# Mutating a nanobody against TusB

The target is the sulfurtransferase complex subunit TusB from Marinagarivorans algicola.

Target sequence: MTLHIVSQNNPFVLKNCLAVAGPNDALVFINDGVYALATHAALVKRPLTYALAHDITTRGLTLNHLIEPLSYSQFVALSCQYNPVQSWY

Starting nanobody, numbered sequentially along the chain: QVQLVESGGGLVQAGGSLRLSCAASGATFSLSGMTWFRQAPGKEREFVAAVLLEDGYKTYLPSVKGRFTISRDNAKNTVYLQMSSLKPEDTAVYYCGGQNGFNYRRADRYKYWGQGTQVTVSS

Co-folded model of the target and the binder:
Amino acid sequence: MTLHIVSQNNPFVLKNCLAVAGPNDALVFINDGVYALATHAALVKRPLTYALAHDITTRGLTLNHLIEPLSYSQFVALSCQYNPVQSWY
Amino acid sequence: QVQLVESGGGLVQAGGSLRLSCAASGATFSLSGMTWFRQAPGKEREFVAAVLLEDGYKTYLPSVKGRFTISRDNAKNTVYLQMSSLKPEDTAVYYCGGQNGFNYRRADRYKYWGQGTQVTVSS
């Protein structure tokens, strides 16, 4: 099971990530990647979808209630539970 | 271990306000978040609001957003739920939950629960 880290708001990067993400994989949105959560309604329907709370707050965004917020420590803990970890930048 | 004690429940008329408190004691350094759930008779526990203890991030059930405010007093290890514009459908036992992981909206992920405080909203 893979953790996919999406760190930029790029529709081609997101499309490629979603094409390879399995139903049991986790997605975490960090940095500018958090903007994708506002523009892609299908993401709120995927289980195991996370966002770094710091990146949401500093950008003035509001997280959909179905997306789980993470602190930095919890992001590290999440990343330790998956093998492999795939970055999408 | 962590112990949680809720207080502040009661009977209130529709449109009224209540402030719930959840005091944490014991090994509270192990908590990553504190969350309010509620349970109406015959229903499952429902997520209401959470605060991440590391960065203070807050999240709410959509039906209470704008009416309820979660807050924290770090010095007292206490989390509050300020409830305003209360409706009869807010009637429930309110529980404070604590966990040391993530997935704050999932009640089955919580290790520590208080005993609950009854909130009754009359018309």

All structures and rankings here are computed predictions, and none has been tested by experiment.

Step 1. With D to L at binder position 55 and Y to L at position 104, the design ranks about level with the start, which remains the working design. In CDR2, L55 rests against target A53, which the aspartate only grazed. In CDR3, L104 keeps the backbone hydrogen bond to target E68 but loses the tyrosine's hydrogen bond and packing with Q74. Gain and loss may cancel.

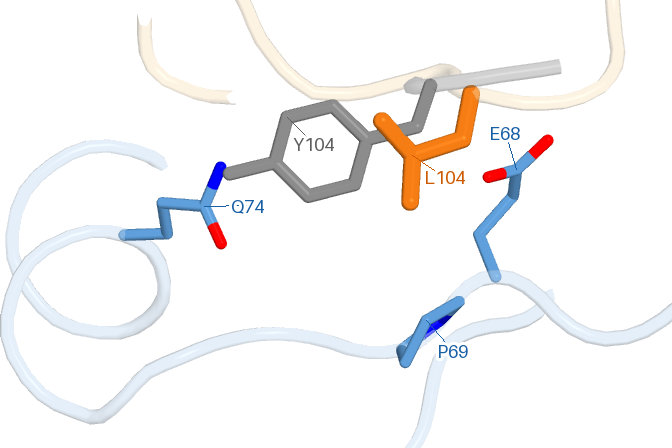
Y to L at position 104 near target E68, P69 and Q74, with the old side chain gray, the new one orange and target residues blue. Here and below, any dashes link polar atoms that lie close in one sampled model; only those that persist from model to model count as bonds in the text.

Step 2. Mutating Q to L at position 99 in CDR3 ranks higher and gives a new working design. The glutamine had no stable target contact, and the leucine only brushes target Q74. Binder N103 gains a backbone hydrogen bond to target E68, while some packing elsewhere is lost. The benefit may be indirect, through the loop's shape.

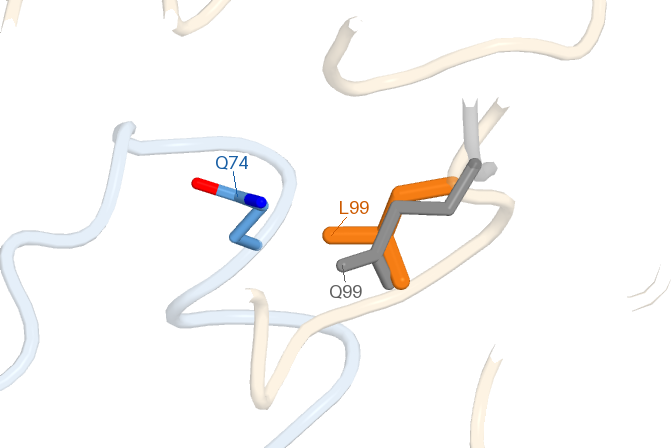
Q to L at position 99, with target Q74.

Step 3. Y to A at position 57 in CDR2 ranks far lower and is discarded. The tyrosine lay against target A53, I56 and P69, a nonpolar patch that a methyl group probably cannot cover. With alanine, no reliable binding arrangement is predicted.

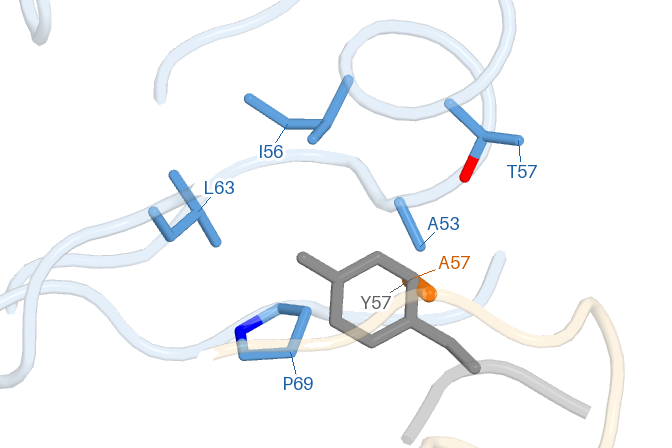
Y to A at position 57, with target A53, I56, T57, L63 and P69.

Step 4. Y to F at position 104 leaves the ranking essentially unchanged, so the tyrosine stays. In the working design its ring now lies against target E68 and P69, and phenylalanine preserves both contacts and the backbone hydrogen bond to E68. The hydroxyl appears dispensable.

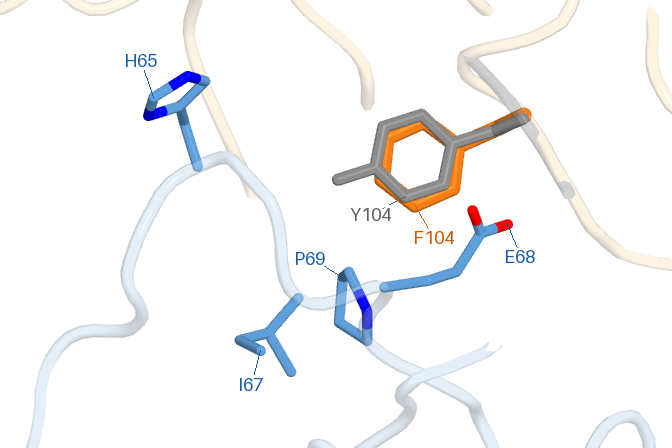
Y to F at position 104, with target H65, I67, E68 and P69.

Step 5. G to Y at position 33 in CDR1 ranks higher and is carried forward. Where glycine made no lasting contact, tyrosine reaches the backbone of target P69 and forms a hydrogen bond. This new link, with added packing by binder L52 and D55, plausibly outweighs losses that include binder S32's hydrogen bond to target Q74.

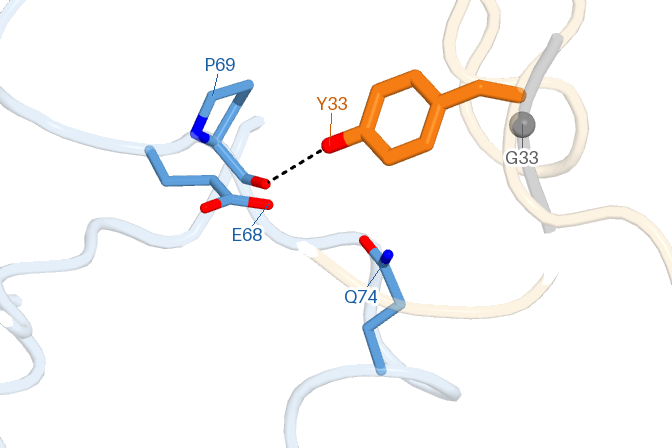
G to Y at position 33, with target E68, P69 and Q74.

Step 6. Pairing S to D at position 32 with Y to L at position 104 yields a higher-ranking design, and both mutations are kept. D32 in CDR1 settles against target Q74, which serine scarcely reached. L104 retains the packing on target E68 and P69 and restores the backbone hydrogen bond to E68, which had lapsed. Binder Y33 adds hydrogen bonds to target E68 and Q74. Neither mutation can be credited alone.

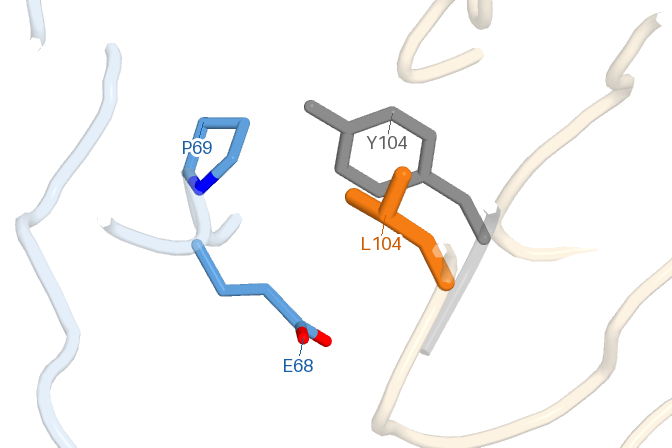
Y to L at position 104, with target E68 and P69.

Step 7. The design ranks higher with N to G at position 103 and R to K at position 109, and both CDR3 mutations join the working design. Position 103 bonds to target E68 through its backbone, so glycine can keep that link. Neither residue at 109 has a persistent target contact. The contacts do not explain the gain.

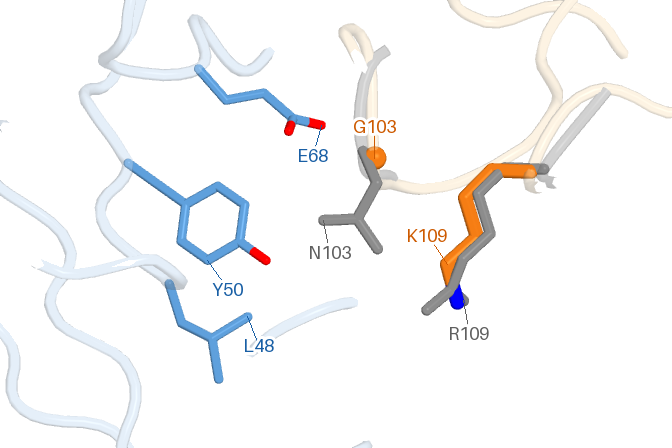
N to G at position 103 and R to K at position 109, with target L48, Y50 and E68.

Step 8. D to Y at position 32 ranks lower, so aspartate is retained. Both side chains lie against target Q74, but with the ring present, binder Y33 loses its hydrogen bonds to target E68 and Q74. The extra bulk may disturb its neighbor.

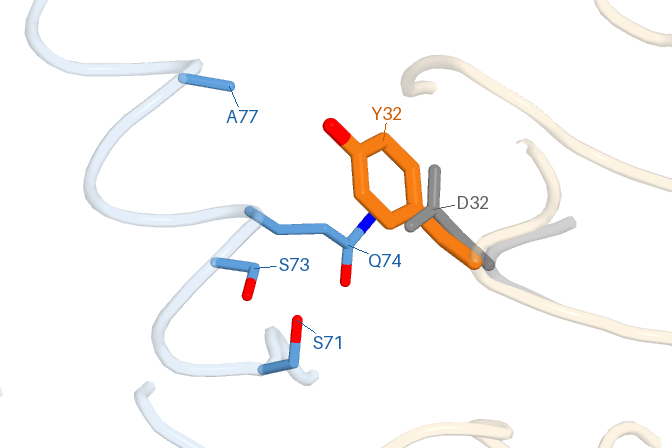
D to Y at position 32, with target S71, S73, Q74 and A77.

Step 9. Two mutations, Y to H at position 33 and F to H at position 102, together rank far lower and are dropped. H33 loses all of the tyrosine's hydrogen bonds. In CDR3, F102 covered target Y50, L70, Q74, A77, L78 and Q81; the smaller, polar histidine packs against only Y50 and L78, although it hydrogen-bonds to Y50 and Q81. Either loss could contribute.

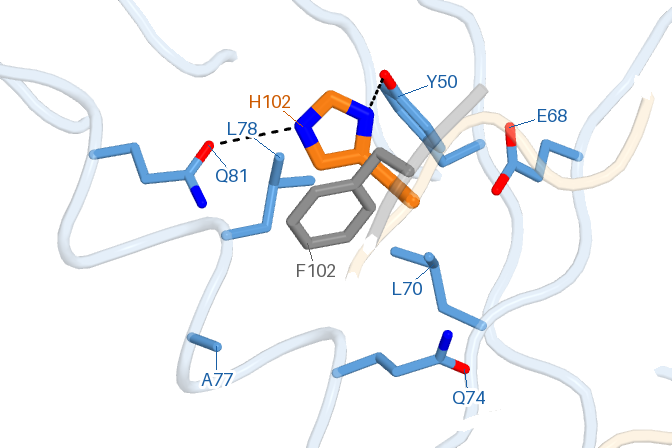
F to H at position 102, with target Y50, E68, L70, Q74, A77, L78 and Q81.

Step 10. L to Q at position 104 ranks higher and enters the working design. Glutamine keeps the backbone hydrogen bond to target E68 and the packing on E68 and P69. Elsewhere, binder Y33, D55 and T59 gain packing on target E68, S71 and H65, respectively. A flexible, polar side chain may suit the acidic neighbor and let the interface settle.

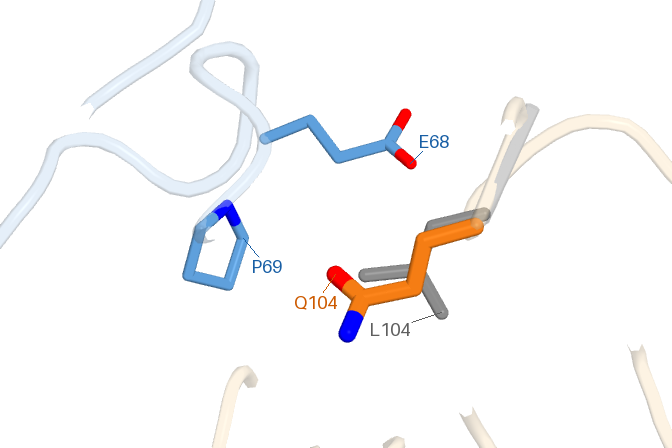
L to Q at position 104, with target E68 and P69.

Step 11. Changing F to R at position 102 sends the design far lower, and phenylalanine stays. Arginine still lies against target Y50, L70 and L78 and hydrogen-bonds to Q81, but gives up packing on Q74, A77 and Q81. One polar bond seems poor compensation for replacing a broad ring with a charge on this largely hydrophobic patch.

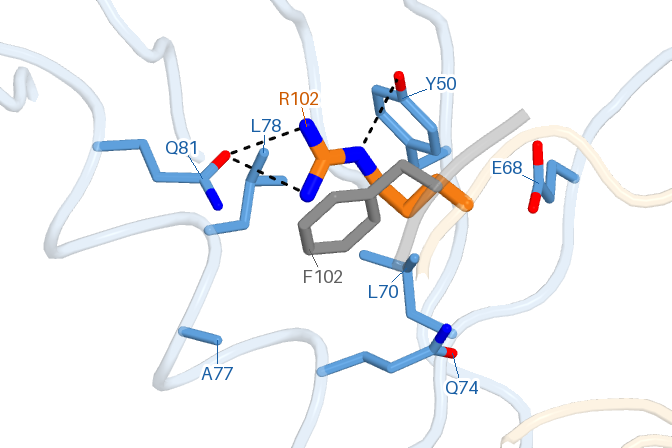
F to R at position 102, with target Y50, E68, L70, Q74, A77, L78 and Q81.

Step 12. Q to T at position 104 ranks far lower and is not adopted. Threonine keeps the backbone hydrogen bond to target E68 and adds one from its side chain, yet no longer packs on E68 or P69. Tyrosine, phenylalanine, leucine and glutamine can all reach that surface, whereas threonine, which branches near the backbone, is probably too short.

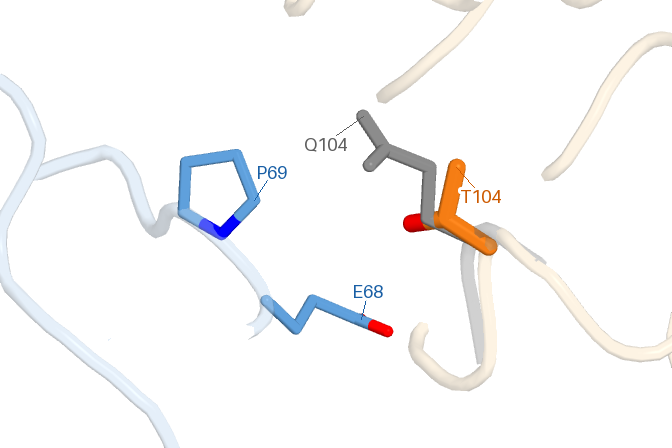
Q to T at position 104, with target E68 and P69.

Step 13. With Y to D at position 57, the design ranks far lower and is set aside. The tyrosine by now covers target A53, I56, L63 and P69 and hydrogen-bonds to the L63 backbone. Aspartate, like alanine, gives no dependable model of the complex, suggesting that this patch needs a large, mostly nonpolar partner.

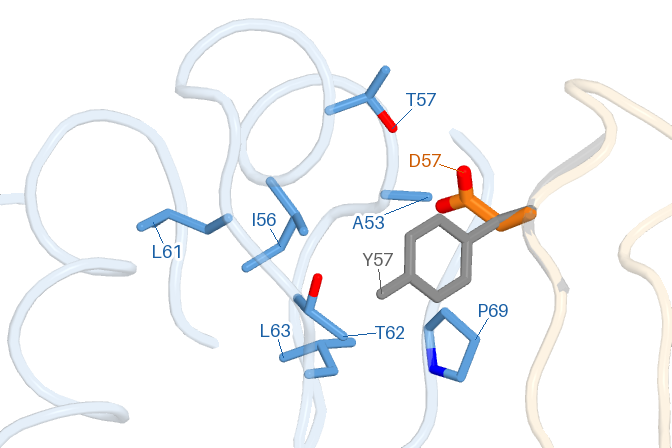
Y to D at position 57, overlaid on the earlier design's pose, with target A53, I56, T57, L61, T62, L63 and P69.

Step 14. L to Y at position 52 in CDR2 ranks far lower, so leucine remains. It fits against target P69, L70 and S71, while the tyrosine variant cannot be placed on the target with confidence. There may be no room for the larger ring.

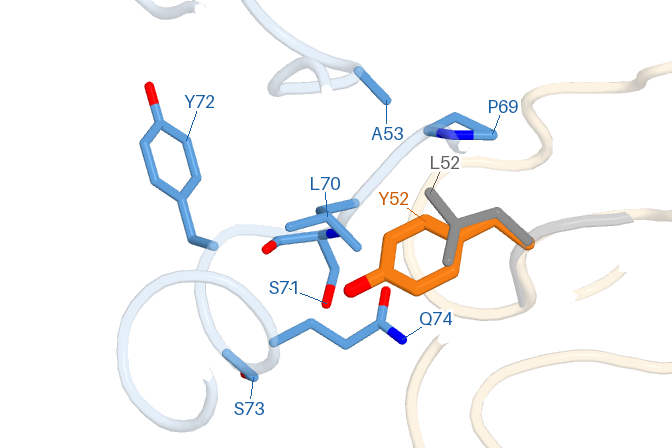
L to Y at position 52, overlaid on the earlier design's pose, with target A53, P69, L70, S71, Y72, S73 and Q74.

Step 15. Combining Y to H at position 33 with F to I at position 102 ranks far lower, and neither is kept. H33 holds a hydrogen bond to target Q74 but loses E68 and P69. I102 packs against target Y50, L70 and L78 while leaving Q74, A77 and Q81. Both replacements probably lack reach, though their effects cannot be separated.

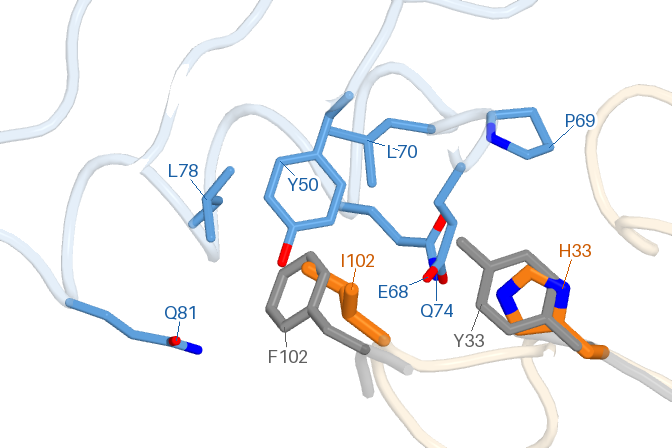
F to I at position 102 and Y to H at position 33, with target Y50, E68, P69, L70, Q74, L78 and Q81.

Step 16. Reverting Y to G at position 33 ranks lower, and the tyrosine is retained. Its hydrogen bonds to target E68, Q74 and the P69 backbone vanish, along with its packing, and binder D55 and Y57 also lose contacts. This single mutation supports a contribution from Y33 itself.

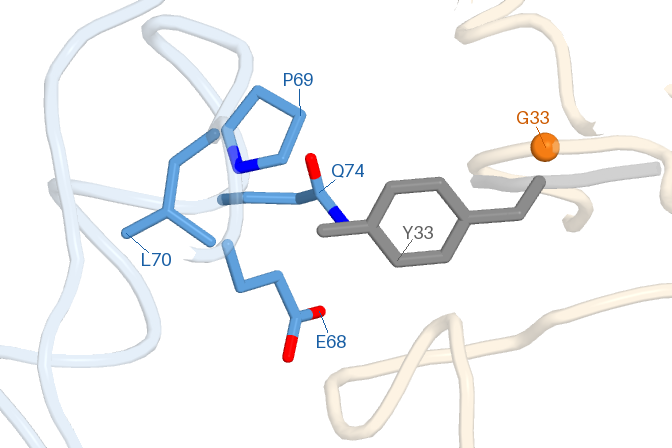
Y to G at position 33, with target E68, P69, L70 and Q74.

The best design is the one from step 10, carrying D32, Y33, L99, G103, Q104 and K109. It ranks far higher than the start, and its interface is predicted with confidence.

Final sequence: QVQLVESGGGLVQAGGSLRLSCAASGATFSLDYMTWFRQAPGKEREFVAAVLLEDGYKTYLPSVKGRFTISRDNAKNTVYLQMSSLKPEDTAVYYCGGLNGFGQRRADKYKYWGQGTQVTVSS

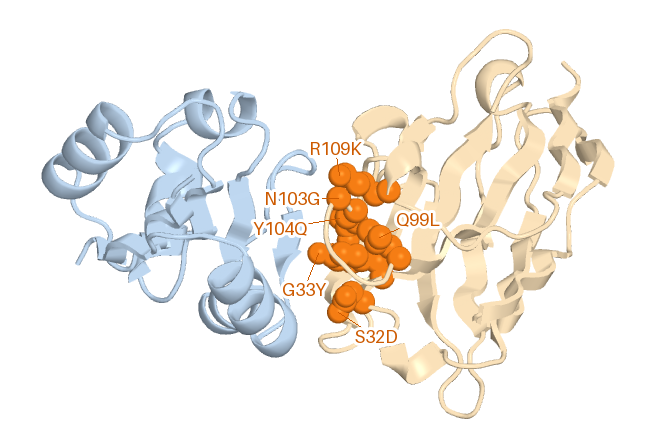
The final complex, with the target pale blue, the binder pale orange and side chains that differ from the start as orange spheres.

The predictions favor aromatic side chains at three binder positions: Y57 over target A53, I56, L63 and P69; F102 across the patch formed by target Y50, L70, A77 and L78; and Y33 bridging target E68, P69 and Q74 with hydrogen bonds. Binder L52 supplies a compact hydrophobic fit against target P69 to S71. Binder positions 103 and 104 hold target E68 through their backbones, and 104 also needs a side chain long enough to lie on E68 and P69, with glutamine preferred to leucine. Leucine is favored at binder position 99, despite little direct contact.

In the binder, the predictions argue against small or charged residues at 57, smaller or charged replacements at 102, shortening 33, tyrosine at 32 or 52, and threonine at 104. At both 102 and 104, variants that trade packing for new hydrogen bonds rank far lower.